Fitting an antibody to an acidic helix on DNA polymerase subunit beta

Charged side chains are comfortable in water, and a binder that covers them must repay the cost of pushing that water away. This site on DNA polymerase subunit beta poses the problem with a helix rich in carboxylates, mixed with a few hydrophobic residues and flanked by basic ones.

The target sequence: MQDIQPVKTQIPIDYKKIIEFCQRWQIAELALFGSVLRDDFQLDSSDIDVLVVFADEVKNTIEDLLDMEDELKTIFGRDVDLVERRIIEQSRNYLRRQAILNSAKAIYATP

The starting antibody Fv: VH: QITLKESGPTLVKPTQTLTLTCTVSGFSLTDAWVHWIRQPPGKALEWLGVIGMFGKKKYNAAFMSRLTITKDNSKNQVVLTMNNMDPVDTATYYCARSTKEVPGMDYWGQGTLVTVSS VL: DIQMTQSPSSLSASVGDRVTITCKASQDIEDYLAWYQQKPGKAPKLLIYDASKRYTGVPDRFSGSGYGTDFTFTISSLQPEDIATYFCQQAYDTPLTFGQGTKLEIK

Residues are numbered sequentially along each chain, not by an antibody scheme, and heavy-chain and light-chain residues belong to the binder. All structures and binding effects here are model predictions, not experimental findings. Each mutant is built on, and compared with, the best design so far: the incumbent.

Heavy-chain Lys58 rests against target Leu66 and forms a salt bridge with target Glu69, while light-chain Glu30 pairs with target Arg86. Can heavy-chain p.Lys58Asn + light-chain p.Glu30Gln be regarded as beneficial?

Result: No, the pair is predicted to be inconsequential, and the starting design stays. The new amides only graze target Leu66 and Arg86, respectively. Both salt bridges go, suggesting that they add little net stability.

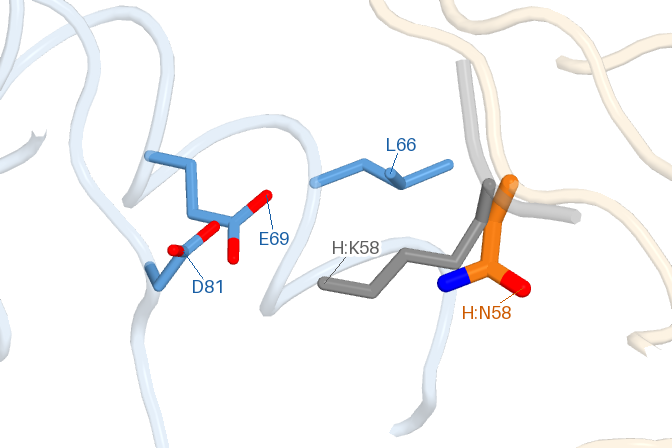
Heavy-chain p.Lys58Asn, with the old side chain gray, the new one orange, and target Leu66, Glu69 and Asp81 blue. Throughout, dashed lines are the polar contacts of just the one model drawn; a bond that most other predictions lack is treated as absent in the text.

Heavy-chain Ser98, in CDR-H3, hydrogen-bonds to target Glu63. Would a colleague be justified in expecting p.Ser98Val to bind more poorly than the incumbent?

Result: No, it is predicted to bind far more strongly and becomes the incumbent. Valine packs against target Glu63, as heavy-chain His35 now does, and heavy-chain Trp33 gains hydrogen bonds to target Asp67 and the Glu63 backbone. The small branched side chain may help seat its neighbours on the helix.

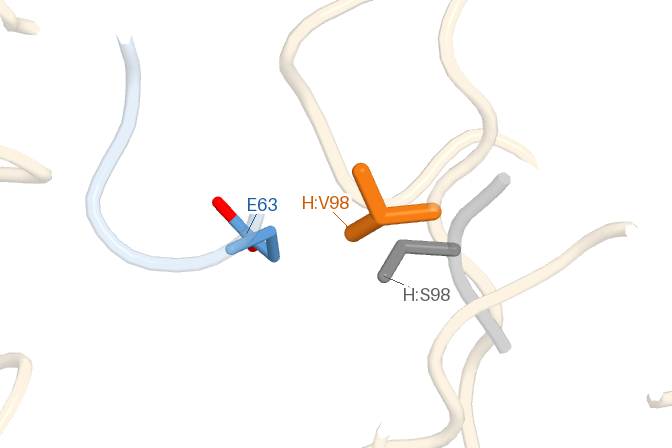
Heavy-chain p.Ser98Val beside target Glu63.

Heavy-chain Phe54, in CDR-H2, lies against target Asp67 and Asp70. Briefly, what does p.Phe54Tyr do to binding?

Result: No appreciable effect is predicted, so phenylalanine stays. Tyrosine covers the same residues, and its hydroxyl apparently adds nothing useful.

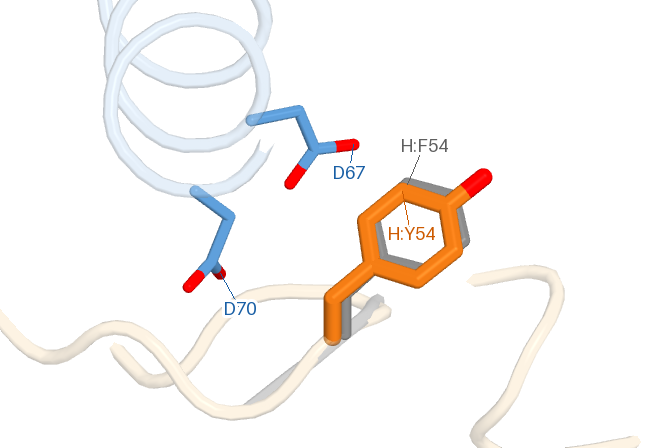
Heavy-chain p.Phe54Tyr with target Asp67 and Asp70.

Heavy-chain Lys57, in CDR-H2, only brushes target Leu66, and light-chain Asp93, in CDR-L3, sits against target Ile87. Which better describes heavy-chain p.Lys57Val + light-chain p.Asp93Leu, a stronger binder or a weaker one?

Result: A stronger one in the prediction, and both swaps are carried forward. Each new residue keeps its predecessor's contact, while heavy-chain Lys56 loses a hydrogen bond to the target Val80 backbone. These contacts do not explain the gain, and neither swap can take the credit alone.

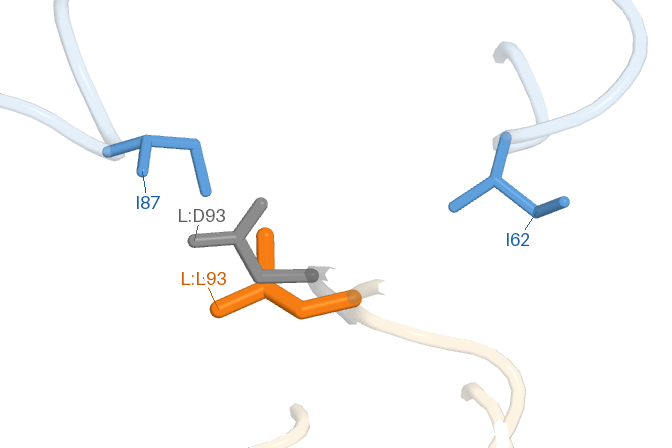
Light-chain p.Asp93Leu with target Ile62 and Ile87.

Heavy-chain Lys58, in CDR-H2, touches target Leu66 and pairs with target Glu69. Is it correct to say that p.Lys58Arg outperforms the incumbent?

Result: No, predicted performance is on par, and lysine stays. Arginine keeps the salt bridge but gives up the packing, which seems dispensable at this position.

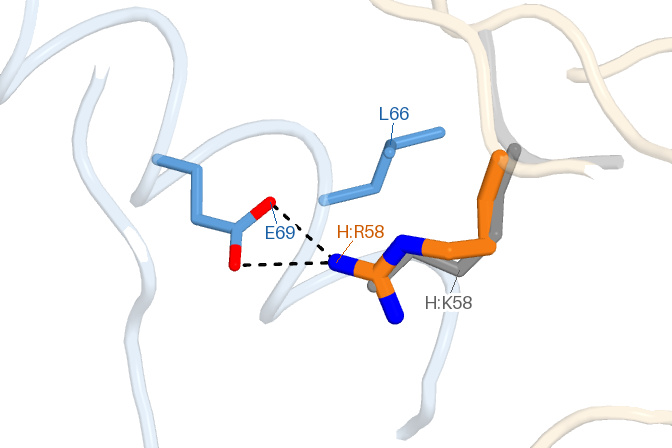
Heavy-chain p.Lys58Arg with target Leu66 and Glu69.

Light-chain Thr94, in CDR-L3, leans on target Ile62. Can p.Thr94Asp be counted as a help in engaging the target?

Result: No, it is computed to make little difference and is not kept. Aspartate scarcely reaches target Ile62, and heavy-chain Lys58 loses its salt bridge to target Glu69. Neither contact appears decisive.

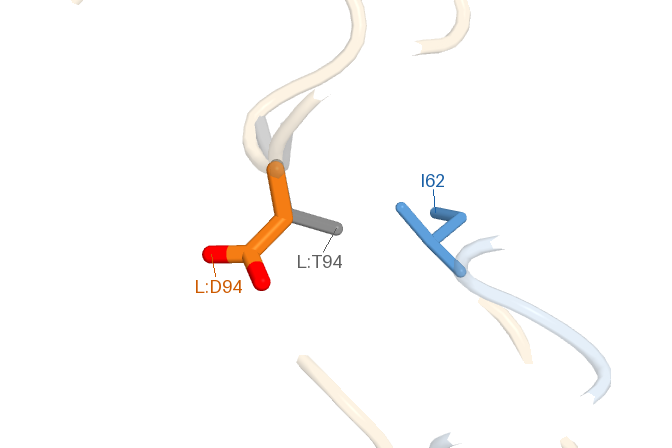
Light-chain p.Thr94Asp beside target Ile62.

Heavy-chain Met53, in CDR-H2, hydrogen-bonds through its backbone to target Asp67. Is it true, as a colleague might suppose, that p.Met53Arg binds more poorly?

Result: No, it is predicted to bind more strongly and becomes the incumbent. Arginine forms a salt bridge with target Asp67, and this match of charges probably contributes to the gain. The neighbours also adjust. Heavy-chain Trp33 trades its hydrogen bond to target Asp67 for packing against target Leu66. Heavy-chain Lys56 regains its bond to the target Val80 backbone but stops packing against target Asp70, and heavy-chain His35 no longer packs against target Glu63.

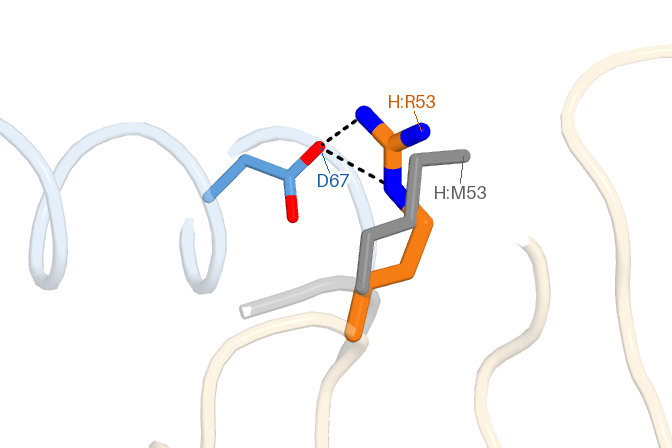
Heavy-chain p.Met53Arg beside target Asp67.

Heavy-chain Trp33, in CDR-H1, spans target Glu63, Leu66 and Asp67 and hydrogen-bonds to the Glu63 backbone. Heavy-chain Lys56 lies along target Leu66 and Glu69, forms a salt bridge with the latter, and hydrogen-bonds to the target Val80 backbone and, through its own backbone, to target Asp70. In short, how does p.Trp33Arg + p.Lys56His affect binding?

Result: It impairs predicted binding, and the incumbent stands. Arginine touches target Glu63 and pairs with target Asp64 and Asp67, but lacks the backbone bond. Histidine keeps much of lysine's footprint, with a hydrogen bond replacing the salt bridge and no bond to target Val80. Light-chain Tyr92 also loses hold of target Arg86. Either swap, or both, could be responsible.

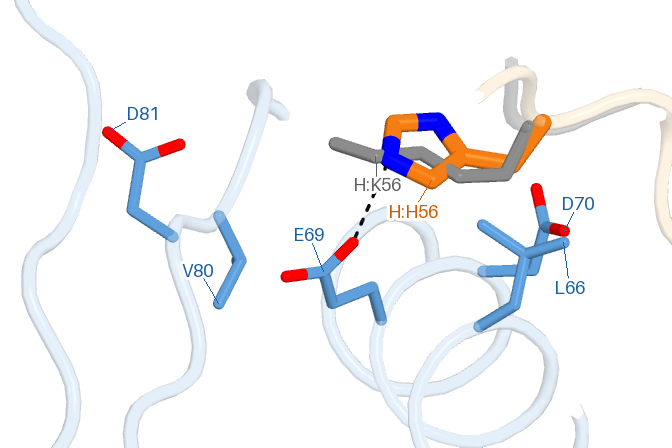
Heavy-chain p.Lys56His with target Leu66, Glu69, Asp70, Val80 and Asp81.

The incumbent's heavy-chain Trp33 still covers target Glu63, Leu66 and Asp67. Does p.Trp33Lys alone make a stronger binder or a weaker one?

Result: A far weaker one, by prediction, so tryptophan stays. Lysine touches target Glu63 and forms a salt bridge with target Asp67, but the backbone bond and the contact with target Leu66 vanish. Heavy-chain Phe54 also comes away from target Asp67. A flexible charged chain seems a poor substitute for a broad ring, even among acids.

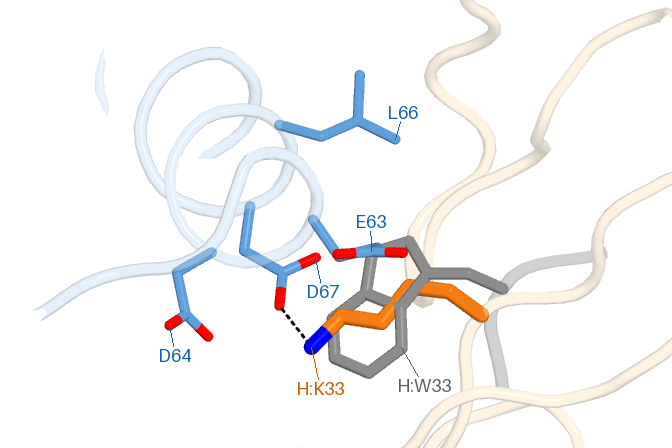
Heavy-chain p.Trp33Lys with target Glu63, Asp64, Leu66 and Asp67.

Light-chain Leu93 rests on target Ile87. Is it fair to say that p.Leu93Glu outperforms the incumbent?

Result: No, the two are modelled as on par, and leucine stays. Glutamate keeps the packing, and light-chain Gln27 gains a hydrogen bond to target Gln90. The position evidently tolerates an acid, so the earlier paired gain is hard to ascribe simply to removing a charge here.

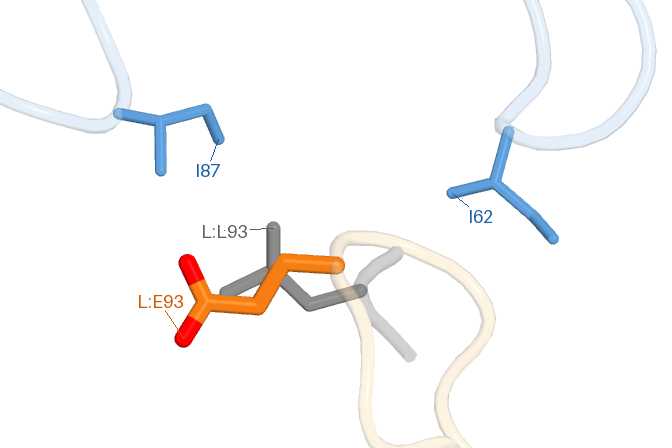
Light-chain p.Leu93Glu with target Ile62 and Ile87.

Heavy-chain Lys100, in CDR-H3, makes only glancing contact with target Trp25, Asp64 and Asp67. Can p.Lys100Arg be regarded as beneficial?

Result: No, it is predicted to be inconsequential and is set aside. Arginine forms salt bridges with both aspartates, but the cost of desolvating and immobilising the charges may cancel their benefit.

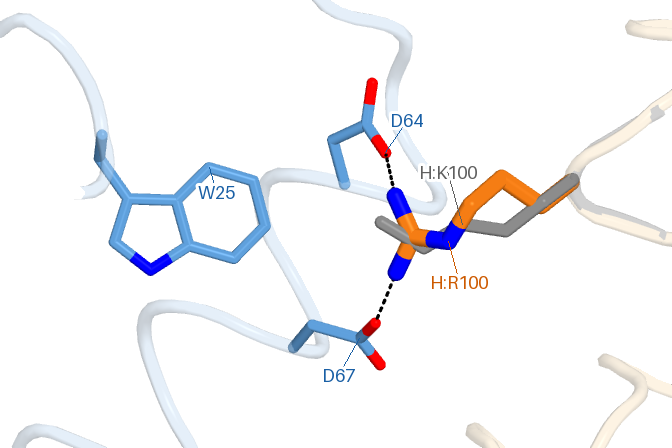
Heavy-chain p.Lys100Arg with target Trp25, Asp64 and Asp67.

Heavy-chain Trp33 lies across target Glu63, Leu66 and Asp67, and heavy-chain Phe54 across target Asp67 and Asp70. Would a colleague be justified in expecting p.Trp33Lys + p.Phe54Arg to bind more poorly?

Result: Yes, predicted binding is far poorer, and neither swap is kept. Lysine again touches target Glu63 and pairs with target Asp67, while arginine rests on target Asp70 without a salt bridge. The lysine swap causes a large drop by itself, so the effect of the arginine is unclear.

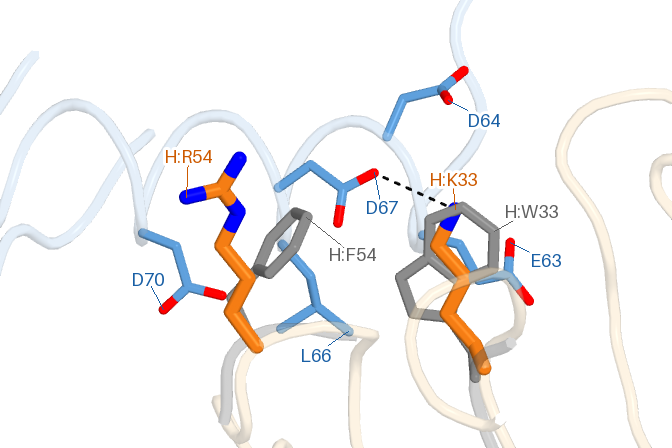
Heavy-chain p.Trp33Lys + p.Phe54Arg with target Glu63, Asp64, Leu66, Asp67 and Asp70.

Heavy-chain His35, in CDR-H1, hydrogen-bonds to target Glu63, and light-chain Asp50, in CDR-L2, pairs with target Lys59. Briefly, what does heavy-chain p.His35Lys + light-chain p.Asp50Lys do to binding?

Result: Essentially nothing in the model, and the incumbent remains. Heavy-chain Lys35 forms a salt bridge with target Glu63. Light-chain Lys50 finds no lasting partner on the target, but light-chain Glu30 picks up target Lys59. Gains and losses may balance.

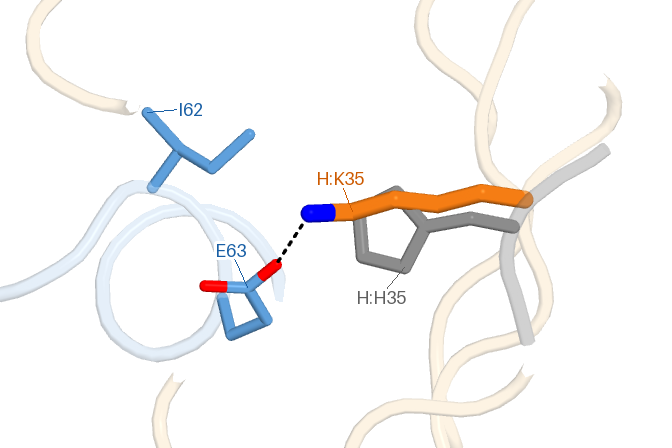
Heavy-chain p.His35Lys with target Ile62 and Glu63.

Light-chain Glu30, in CDR-L1, forms a salt bridge with target Arg86. Is the p.Glu30Ser mutant better described as stronger or weaker?

Result: Neither; it is expected to bind equivalently, and glutamate stays. Serine makes no persistent target contact. As with glutamine at this position, the salt bridge looks expendable.

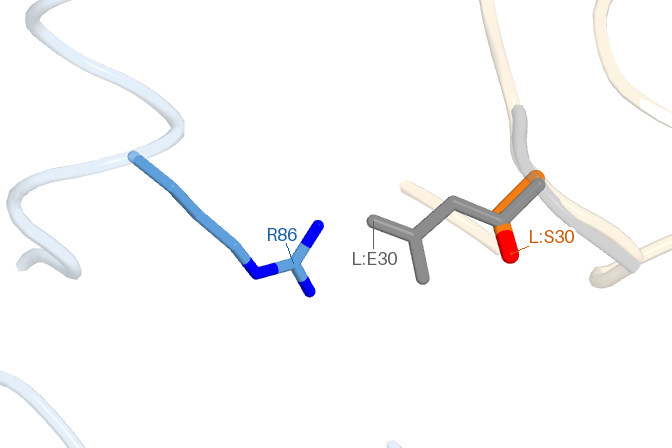
Light-chain p.Glu30Ser beside target Arg86.

Heavy-chain Lys100 skims target Trp25, Asp64 and Asp67, while light-chain Glu30 pairs with target Arg86. Is it correct that heavy-chain p.Lys100Arg + light-chain p.Glu30Ser outperforms the incumbent?

Result: No, computed performance is level, and the pair is not adopted. Arginine again bridges to both aspartates, and serine again lacks a stable target partner. Two individually neutral swaps show no sign of cooperating.

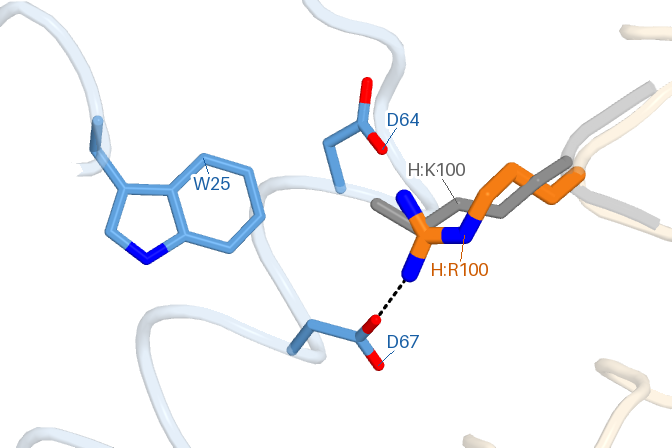
Heavy-chain p.Lys100Arg in the double mutant, with target Trp25, Asp64 and Asp67.

Heavy-chain Trp33 bonds to the target Glu63 backbone and covers target Glu63, Leu66 and Asp67. Can p.Trp33Tyr be considered beneficial?

Result: No, its predicted effect is negligible, and tryptophan stays. Tyrosine packs against target Glu63 and Asp67 and hydrogen-bonds to the latter. Target Asp67 also gains a salt bridge with heavy-chain Lys100 and loses its packing with heavy-chain Phe54. Tyrosine manages without the backbone bond or target Leu66, so what lysine lacks here is probably the aromatic ring itself.

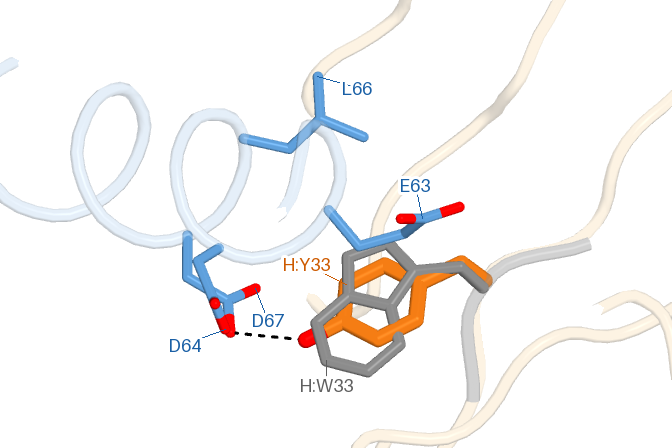
Heavy-chain p.Trp33Tyr with target Glu63, Asp64, Leu66 and Asp67.

The best design overall carries heavy-chain p.Met53Arg + p.Lys57Val + p.Ser98Val and light-chain p.Asp93Leu. It is predicted to bind far better than the start, and its interface is modelled with confidence.

Its sequence: VH: QITLKESGPTLVKPTQTLTLTCTVSGFSLTDAWVHWIRQPPGKALEWLGVIGRFGKVKYNAAFMSRLTITKDNSKNQVVLTMNNMDPVDTATYYCARVTKEVPGMDYWGQGTLVTVSS VL: DIQMTQSPSSLSASVGDRVTITCKASQDIEDYLAWYQQKPGKAPKLLIYDASKRYTGVPDRFSGSGYGTDFTFTISSLQPEDIATYFCQQAYLTPLTFGQGTKLEIK

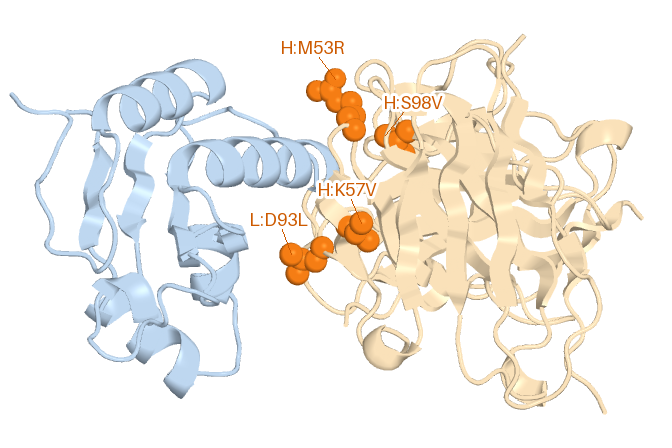
The whole final complex, with the target pale blue, the binder pale orange and the side chains that differ from the start as orange spheres.

What the predictions favor at this target is close packing over the acidic helix, with positive charge placed selectively. The main positions are on the heavy chain: an aromatic ring at 33, either tryptophan or tyrosine, over target Glu63 and Asp67; valine rather than serine at 98, against target Glu63; and arginine at 53, paired with target Asp67. Heavy-chain Val57 and light-chain Leu93 are supported only as a pair.

Around that centre, heavy-chain position 54 accepts phenylalanine or tyrosine. Heavy-chain Lys56 engages target Leu66 and Glu69, light-chain Tyr32 meets target Lys59 and Asn60, and light-chain Tyr92 meets target Arg86, Ile87 and Gln90, although no mutant isolates the worth of these three binder residues.

The predictions argue against trading the ring at heavy-chain position 33 for a positive charge, and against valuing salt bridges for their own sake. Those lost at heavy-chain 58 and light-chain 30, like those gained at heavy-chain 100, leave predicted binding about where it was.